# Shaping a minibinder for a glycyl-radical enzyme activating protein

The target is a glycyl-radical enzyme activating protein family protein from Bacillota.

Target sequence: MKDEGLVFNIQRYSVHDGGGIRTIIFLKGCPLACPWCANPESRKVVKPAFWIKNGKKEIIGEWRKIDDLVNEVMRDEIFFRTSGGGVTISGGEVLMQADFAGNLLKEFYRLGVHTAIETTGAFPLDCVEKLTPYLNQVLFDLKIMDSNRASEVIGINVNNVKKNLEFLLTQKHIEVIPRVPLIPGYTTSTQNLEAIANYLKSLSIKEVHLLPFHQYGSSKYEYLGWNYTMKDVPTLTSTEIDNIKKIFEDKEVQTNIGGL

Starting binder sequence: GDVEVIPIPRNAEGDRAAKALSKIIIDIQRKYGRVEMPIPLENERAYVDVEAARRSMGDNPLAEEAARDLRESLRRLAAALEAR

Predicted structure:
Amino acid sequence: MKDEGLVFNIQRYSVHDGGGIRTIIFLKGCPLACPWCANPESRKVVKPAFWIKNGKKEIIGEWRKIDDLVNEVMRDEIFFRTSGGGVTISGGEVLMQADFAGNLLKEFYRLGVHTAIETTGAFPLDCVEKLTPYLNQVLFDLKIMDSNRASEVIGINVNNVKKNLEFLLTQKHIEVIPRVPLIPGYTTSTQNLEAIANYLKSLSIKEVHLLPFHQYGSSKYEYLGWNYTMKDVPTLTSTEIDNIKKIFEDKEVQTNIGGL
Amino acid sequence: GDVEVIPIPRNAEGDRAAKALSKIIIDIQRKYGRVEMPIPLENERAYVDVEAARRSMGDNPLAEEAARDLRESLRRLAAALEAR
Repeated sequence: MKDEGLVFNIQRYSVHDGGGIRTIIFLKGCPLACPWCANPESRKVVKPAFWIKNGKKEIIGEWRKIDDLVNEVMRDEIFFRTSGGGVTISGGEVLMQADFAGNLLKEFYRLGVHTAIETTGAFPLDCVEKLTPYLNQVLFDLKIMDSNRASEVIGINVNNVKKNLEFLLTQKHIEVIPRVPLIPGYTTSTQNLEAIANYLKSLSIKEVHLLPFHQYGSSKYEYLGWNYTMKDVPTLTSTEIDNIKKIFEDKEVQTNIGGL
Repeated sequence: GDVEVIPIPRNAEGDRAAKALSKIIIDIQRKYGRVEMPIPLENERAYVDVEAARRSMGDNPLAEEAARDLRESLRRLAAALEAR
């Protein structure tokens, strides 16, 4: 029965994750190993966990029923309606709870609320198909395009990512927004950025969102007792960002910086 | 305290007020970055806690400016709605 899902955060009044004013529902469970992850507390399995924050044990993840979530979120419906916003399902990887996510999206979709997800697309197509009837928008992350590197660093199958992006592009009711996290040492090599830009051009995609690396999640690794290898990675300079923009714009893919 | 109150009646006037408030929320976050603005809706009113919004920015150097801009924008909206 998929009327319950494991939720670890609900972020209200977001303006960066899908347009307008949105509530973001963060689902626990993520099989990926991205060193730069800003929500490491979502890893790895769909089970409650804990961390030690300021000397106190706090539980991460709560089983939530769809009806309760919908009632809570719909308190803000006036802001969705008046801003062009809605709900975004994010987290770790929402496809890890695809049955629940689909059922949750279905309720918001039927209520006339704009629905979006954030996803890497690194799951079998049938997981994506559970969500697509109830989606208006997908924020789709493209990270590392070399198959061996993607498997070794973050644990994804690039062929699944491509299949899912291409499937989503066939869905006329869904706006697909590709996003690229800009992570020094991982995603920002010229070879990787050109591979992404060439791929987007081959699909006639005209715009990409570029998400510069930020240290927002670093304290969470301490709470989890995990090693954070990105601690000393500097933020990209404006010159570095401009050079990256040019890679995409030379391929007729326009760039939007930030995407928060 | 530092809570600004915007009337949001359950009618077309309230929808216009909510649209104006939504624009303030969007503009503040675009200009200053992420700001948590819990806005309970009770008694046909939106209650915007500006101090909580400022605190949500932590050590962001623009936090005080963001709070002042937010407060001024909300007060202008409330005054405009009262003049109607």

All structures here, and all verdicts on whether a mutation helps binding, are computed rather than measured.

## Along the binder's first helix

What happens with A to E at position 18 and K to T at position 19, where the binder's A18 rests against target I78 and T82, and its K19 grazes T82?

The variant underperforms the starting design in silico by a wide margin and is dropped. No reliable bound structure emerges. A charged glutamate may fit poorly in alanine's snug site, though either mutation could be responsible.

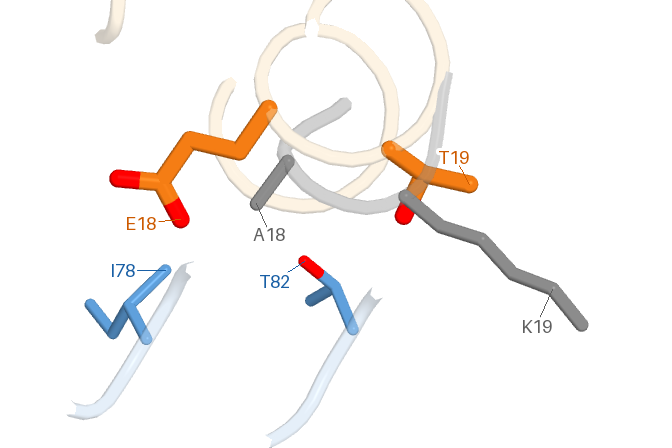
A to E at position 18 and K to T at position 19 near target I78 and T82, with old side chains gray, new ones orange and target residues blue. The close-ups each come from a single predicted structure, whose polar contacts are dashed; the text follows the consensus of the predictions, so the two can differ.

How about I to L at position 8 with Q to I at position 29? The binder's loop residue I8 brushes target I78, while Q29 lies against target V15 and hydrogen-bonds to the Y13 backbone.

This pair outperforms the start in silico and becomes the best design so far. L8 has no consistent target contact, and I29 sits against target Y13 and V15. Nonpolar packing may make up for the lost hydrogen bond, but neither mutation can be credited alone.

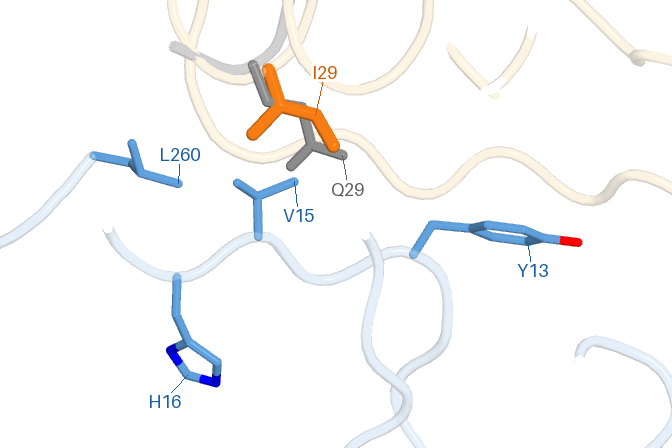
Q to I at position 29, with target Y13, V15, H16 and L260.

What follows from L to Q at position 21 and I to Q at position 29, given that L21 leans on target F79, and I29 on target Y13 and V15?

In silico, the variant falls far below the best design so far and is discarded. Q21 hardly reaches target F79, while Q29 meets target V15 and H16. Binder S22 loses its hydrogen bond to target T82, and binder I25 its packing against target I21. A polar amide probably suits the phenyl ring of F79 less well than leucine does.

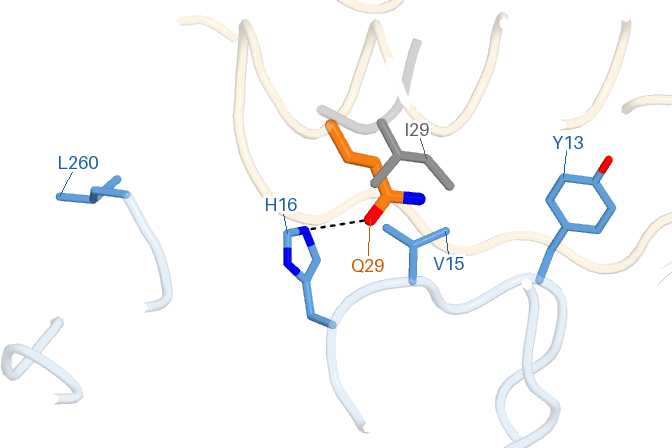
I to Q at position 29, with target Y13, V15, H16 and L260.

And L to N at position 21 alone, again replacing the leucine that meets target F79?

It underperforms severely in silico, with no dependable placement on the target, so L21 stays. Here the loss belongs to a single mutation. Asparagine is likely too polar to cover this hydrophobic patch.

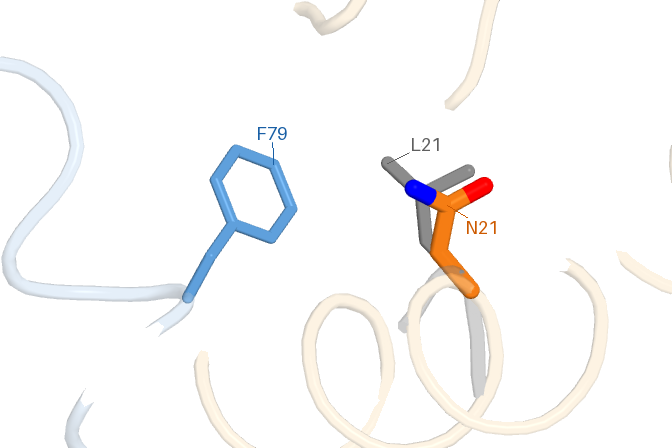
L to N at position 21, with target F79.

## The binder's loop and helix around target Y13 and F79

How does the loop take R to W at position 34 and L to Y at position 41? R34 lies along target Q11, and L41 skims target R75 and I78.

The variant underperforms in silico and is not kept. W34 only brushes target Q11, R12 and Y13, and Y41 remains as peripheral as the leucine. The rings seem to add bulk without finding a surface to settle on.

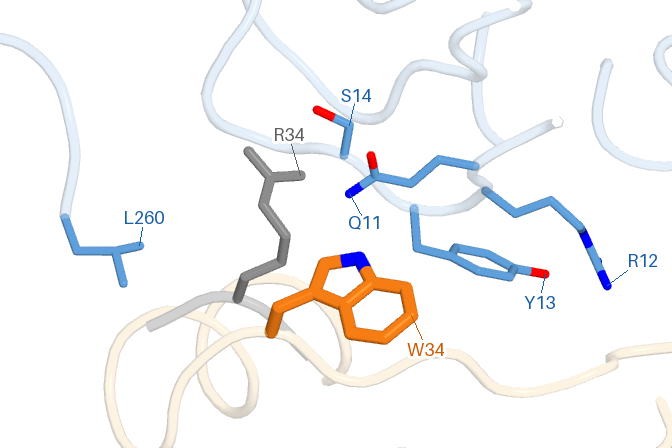
R to W at position 34, with target Q11, R12, Y13, S14 and L260.

What does S to A at position 22 do to the helix, where serine hydrogen-bonds to target T82?

The computed result is about level, and S22 is retained. Alanine makes light contact with target I21, F79, T82 and S83. Losing the hydroxyl at so little cost suggests that its hydrogen bond is dispensable.

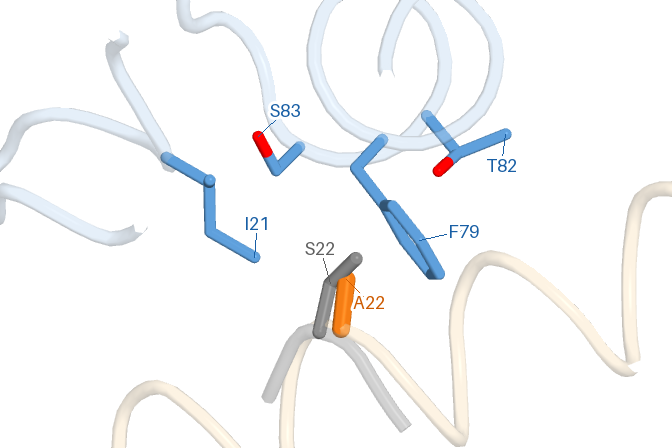
S to A at position 22, with target I21, F79, T82 and S83.

What about R to Q at position 30 with I to F at position 39? Helix residue R30 grazes target V15, H16, G18 and G19, while loop residue I39 nestles against target Y13 and F79.

Together they underperform in silico, and both are left behind. Q30 retains only a faint contact with target V15, and F39 has the same partners as isoleucine. The larger ring may fit less comfortably, but the contacts give no clear explanation.

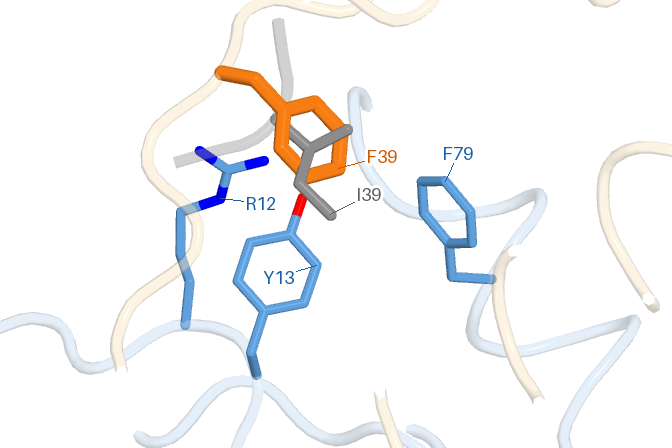
I to F at position 39, with target R12, Y13 and F79.

How do I to Q at position 29 and I to R at position 39 fare? Both isoleucines contact target Y13, with I29 also against target V15 and I39 against target F79.

The variant outperforms the best design so far in silico and takes its place. Q29 regains its hydrogen bond to the target's Y13 backbone and still meets V15, while R39 makes a backbone hydrogen bond to target R12. Binder L8 and A18 now settle against target F79, and binder S22 loses its bond to target T82. The gain may reflect a resettling of the wider interface, with each mutation's share unknown.

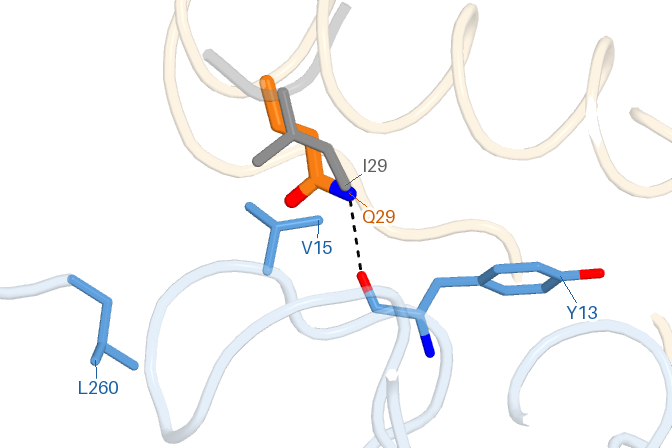
I to Q at position 29, with target Y13, V15 and L260.

## The middle of the binder's helix

What comes of A to G at position 18 and L to A at position 41? A18 now sits among target I78, F79 and T82, and L41 reaches F79 from the loop.

This variant underperforms in silico and is set aside. G18 makes a backbone hydrogen bond to target T82, and A41 only skims target R75, D76 and F79. Binder S22 recovers its bond to T82 and binder P40 meets R75, but binder L8 slips off F79. Thinner coverage of that ring may outweigh the new contacts, and glycine also tends to destabilize helices.

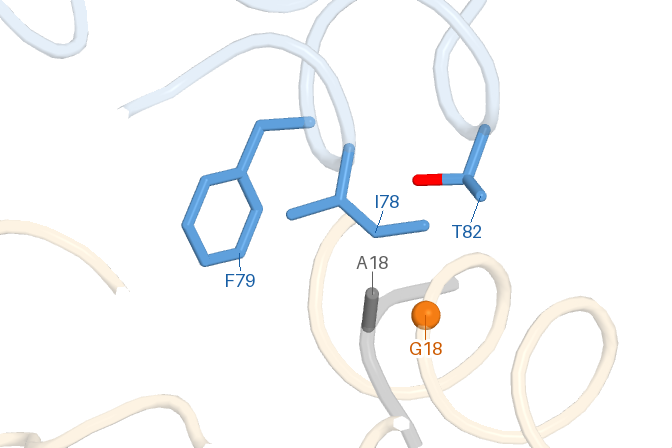
A to G at position 18, with target I78, F79 and T82.

What if the mutations are K to Q at position 19, which brushes target T82, and I to K at position 25, which presses on target Y13 and I21?

The pair underperforms drastically in silico, yields no trustworthy complex and is dropped. Placing lysine's charge in a hydrophobic contact seems the likelier cause, although it is not tested alone.

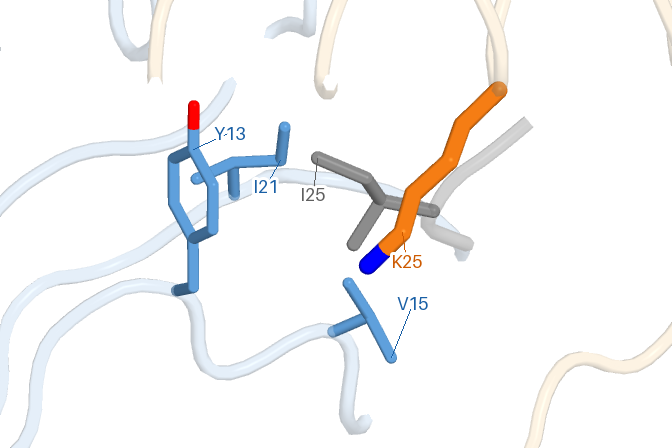
I to K at position 25, with target Y13, V15 and I21.

How does L to Y at position 21 turn out, in place of the leucine lying against target F79?

Tyrosine outperforms leucine in silico and joins the best design so far. Y21 keeps the contact with F79 and also reaches target Y13, with both packing and a hydrogen bond. Its ring plausibly supplies the nonpolar surface that glutamine and asparagine lack, while its hydroxyl offers a polar tip.

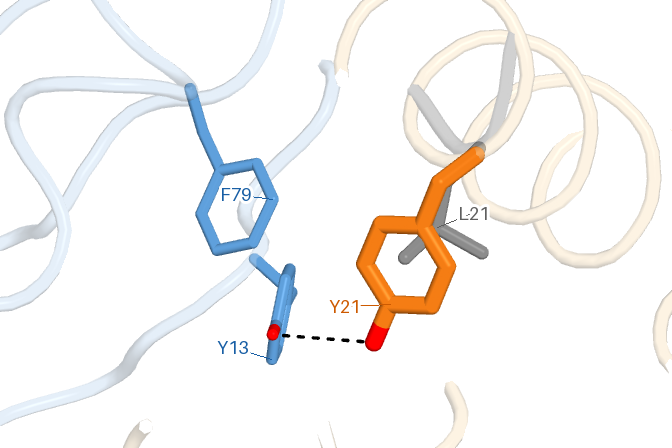
L to Y at position 21, with target Y13 and F79.

## Polar positions around the interface

What results from K to S at position 19 and R to I at position 39? K19 lightly touches target T82, and R39 has a backbone hydrogen bond to target R12.

In silico the variant underperforms, so K19 and R39 remain. S19 still grazes T82, and I39 keeps the backbone bond, leaving the loss unexplained by contacts. Both mutations remove positive charge, which might matter at longer range.

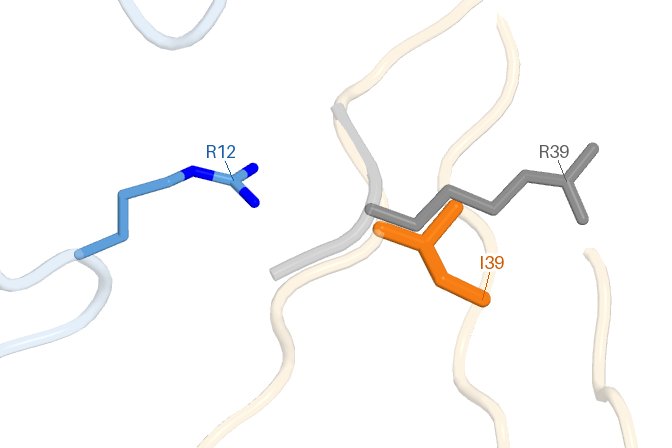
R to I at position 39, with target R12.

And D to E at position 15 with R to L at position 34? On the helix, D15 forms a salt bridge with target R81 and rests on T82. In the loop, R34 lies along target Q11 and hydrogen-bonds to the backbone of target R12 and Y13.

The combination underperforms heavily in silico and is rejected. E15 keeps the salt bridge but not the T82 packing, and L34 makes no lasting target contact. Binder A18 loses its packing on target F79, while target Y13 loses the hydrogen bond from binder Y21 and the packing from binder I25. Leucine cannot replace arginine's side-chain hydrogen bonds, which may loosen the interface, but the longer glutamate could also shift the helix.

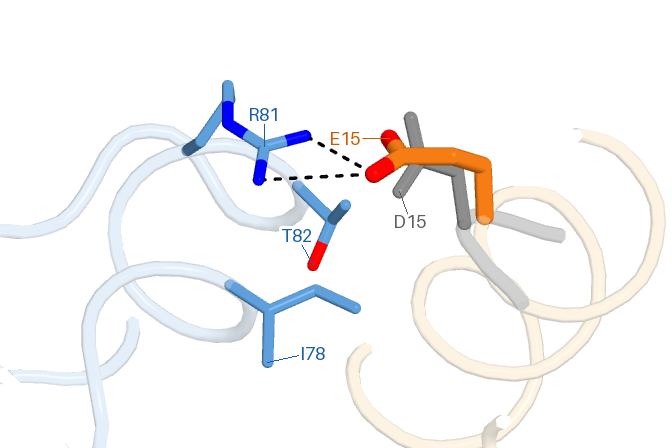
D to E at position 15, with target I78, R81 and T82.

What is the effect of E to Q at position 4 with S to A at position 22? E4, on the binder's first strand, has no regular target partner, and S22 now only skims target I21, F79, T82 and S83.

The variant roughly ties with the best design so far in silico and is not adopted. Q4 likewise finds no partner, while A22 rests against target I21. Position 22 again appears to accept either small residue.

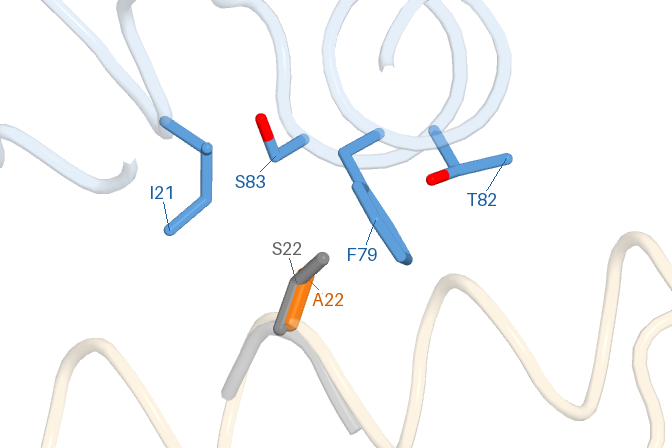
S to A at position 22, with target I21, F79, T82 and S83.

## The whole interface

Which design comes out on top?

It carries I to L at position 8, L to Y at position 21 and I to R at position 39, with Q29 restored. It far outperforms the start in silico, and its interface is predicted with confidence.

Final binder sequence: GDVEVIPLPRNAEGDRAAKAYSKIIIDIQRKYGRVEMPRPLENERAYVDVEAARRSMGDNPLAEEAARDLRESLRRLAAALEAR

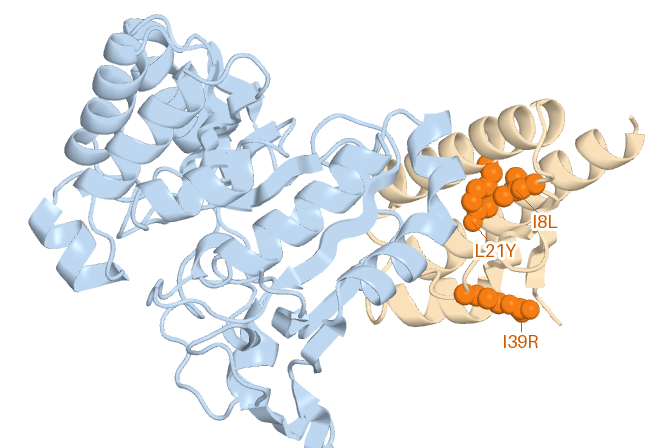
The final complex, with the target pale blue, the binder pale orange and side chains that differ from the start as orange spheres.

What does this target want from a binder?

The predictions favor nonpolar cover over target Y13, I21 and F79. Tyrosine at binder position 21 has the clearest support, since it improves the design on its own. Around it sit the binder's small A18 and aliphatic L8, I25, I26 and L41.

The favored design also has polar anchors: D15 pairs with target R81, Q29 bonds to the target's Y13 backbone, and R34 to the backbone of target R12 and Y13. Binder residues 37 to 39 make backbone hydrogen bonds to target R12. Arginine appears preferable at 39, though only paired mutations show this, and position 22 takes serine or alanine.

The predictions argue against glutamine or asparagine at binder position 21. With less certainty, because the mutations come in pairs, they also discourage charge at 18 or 25, trimming the side chains at 18 and 41, and hydrophobic replacements for R34.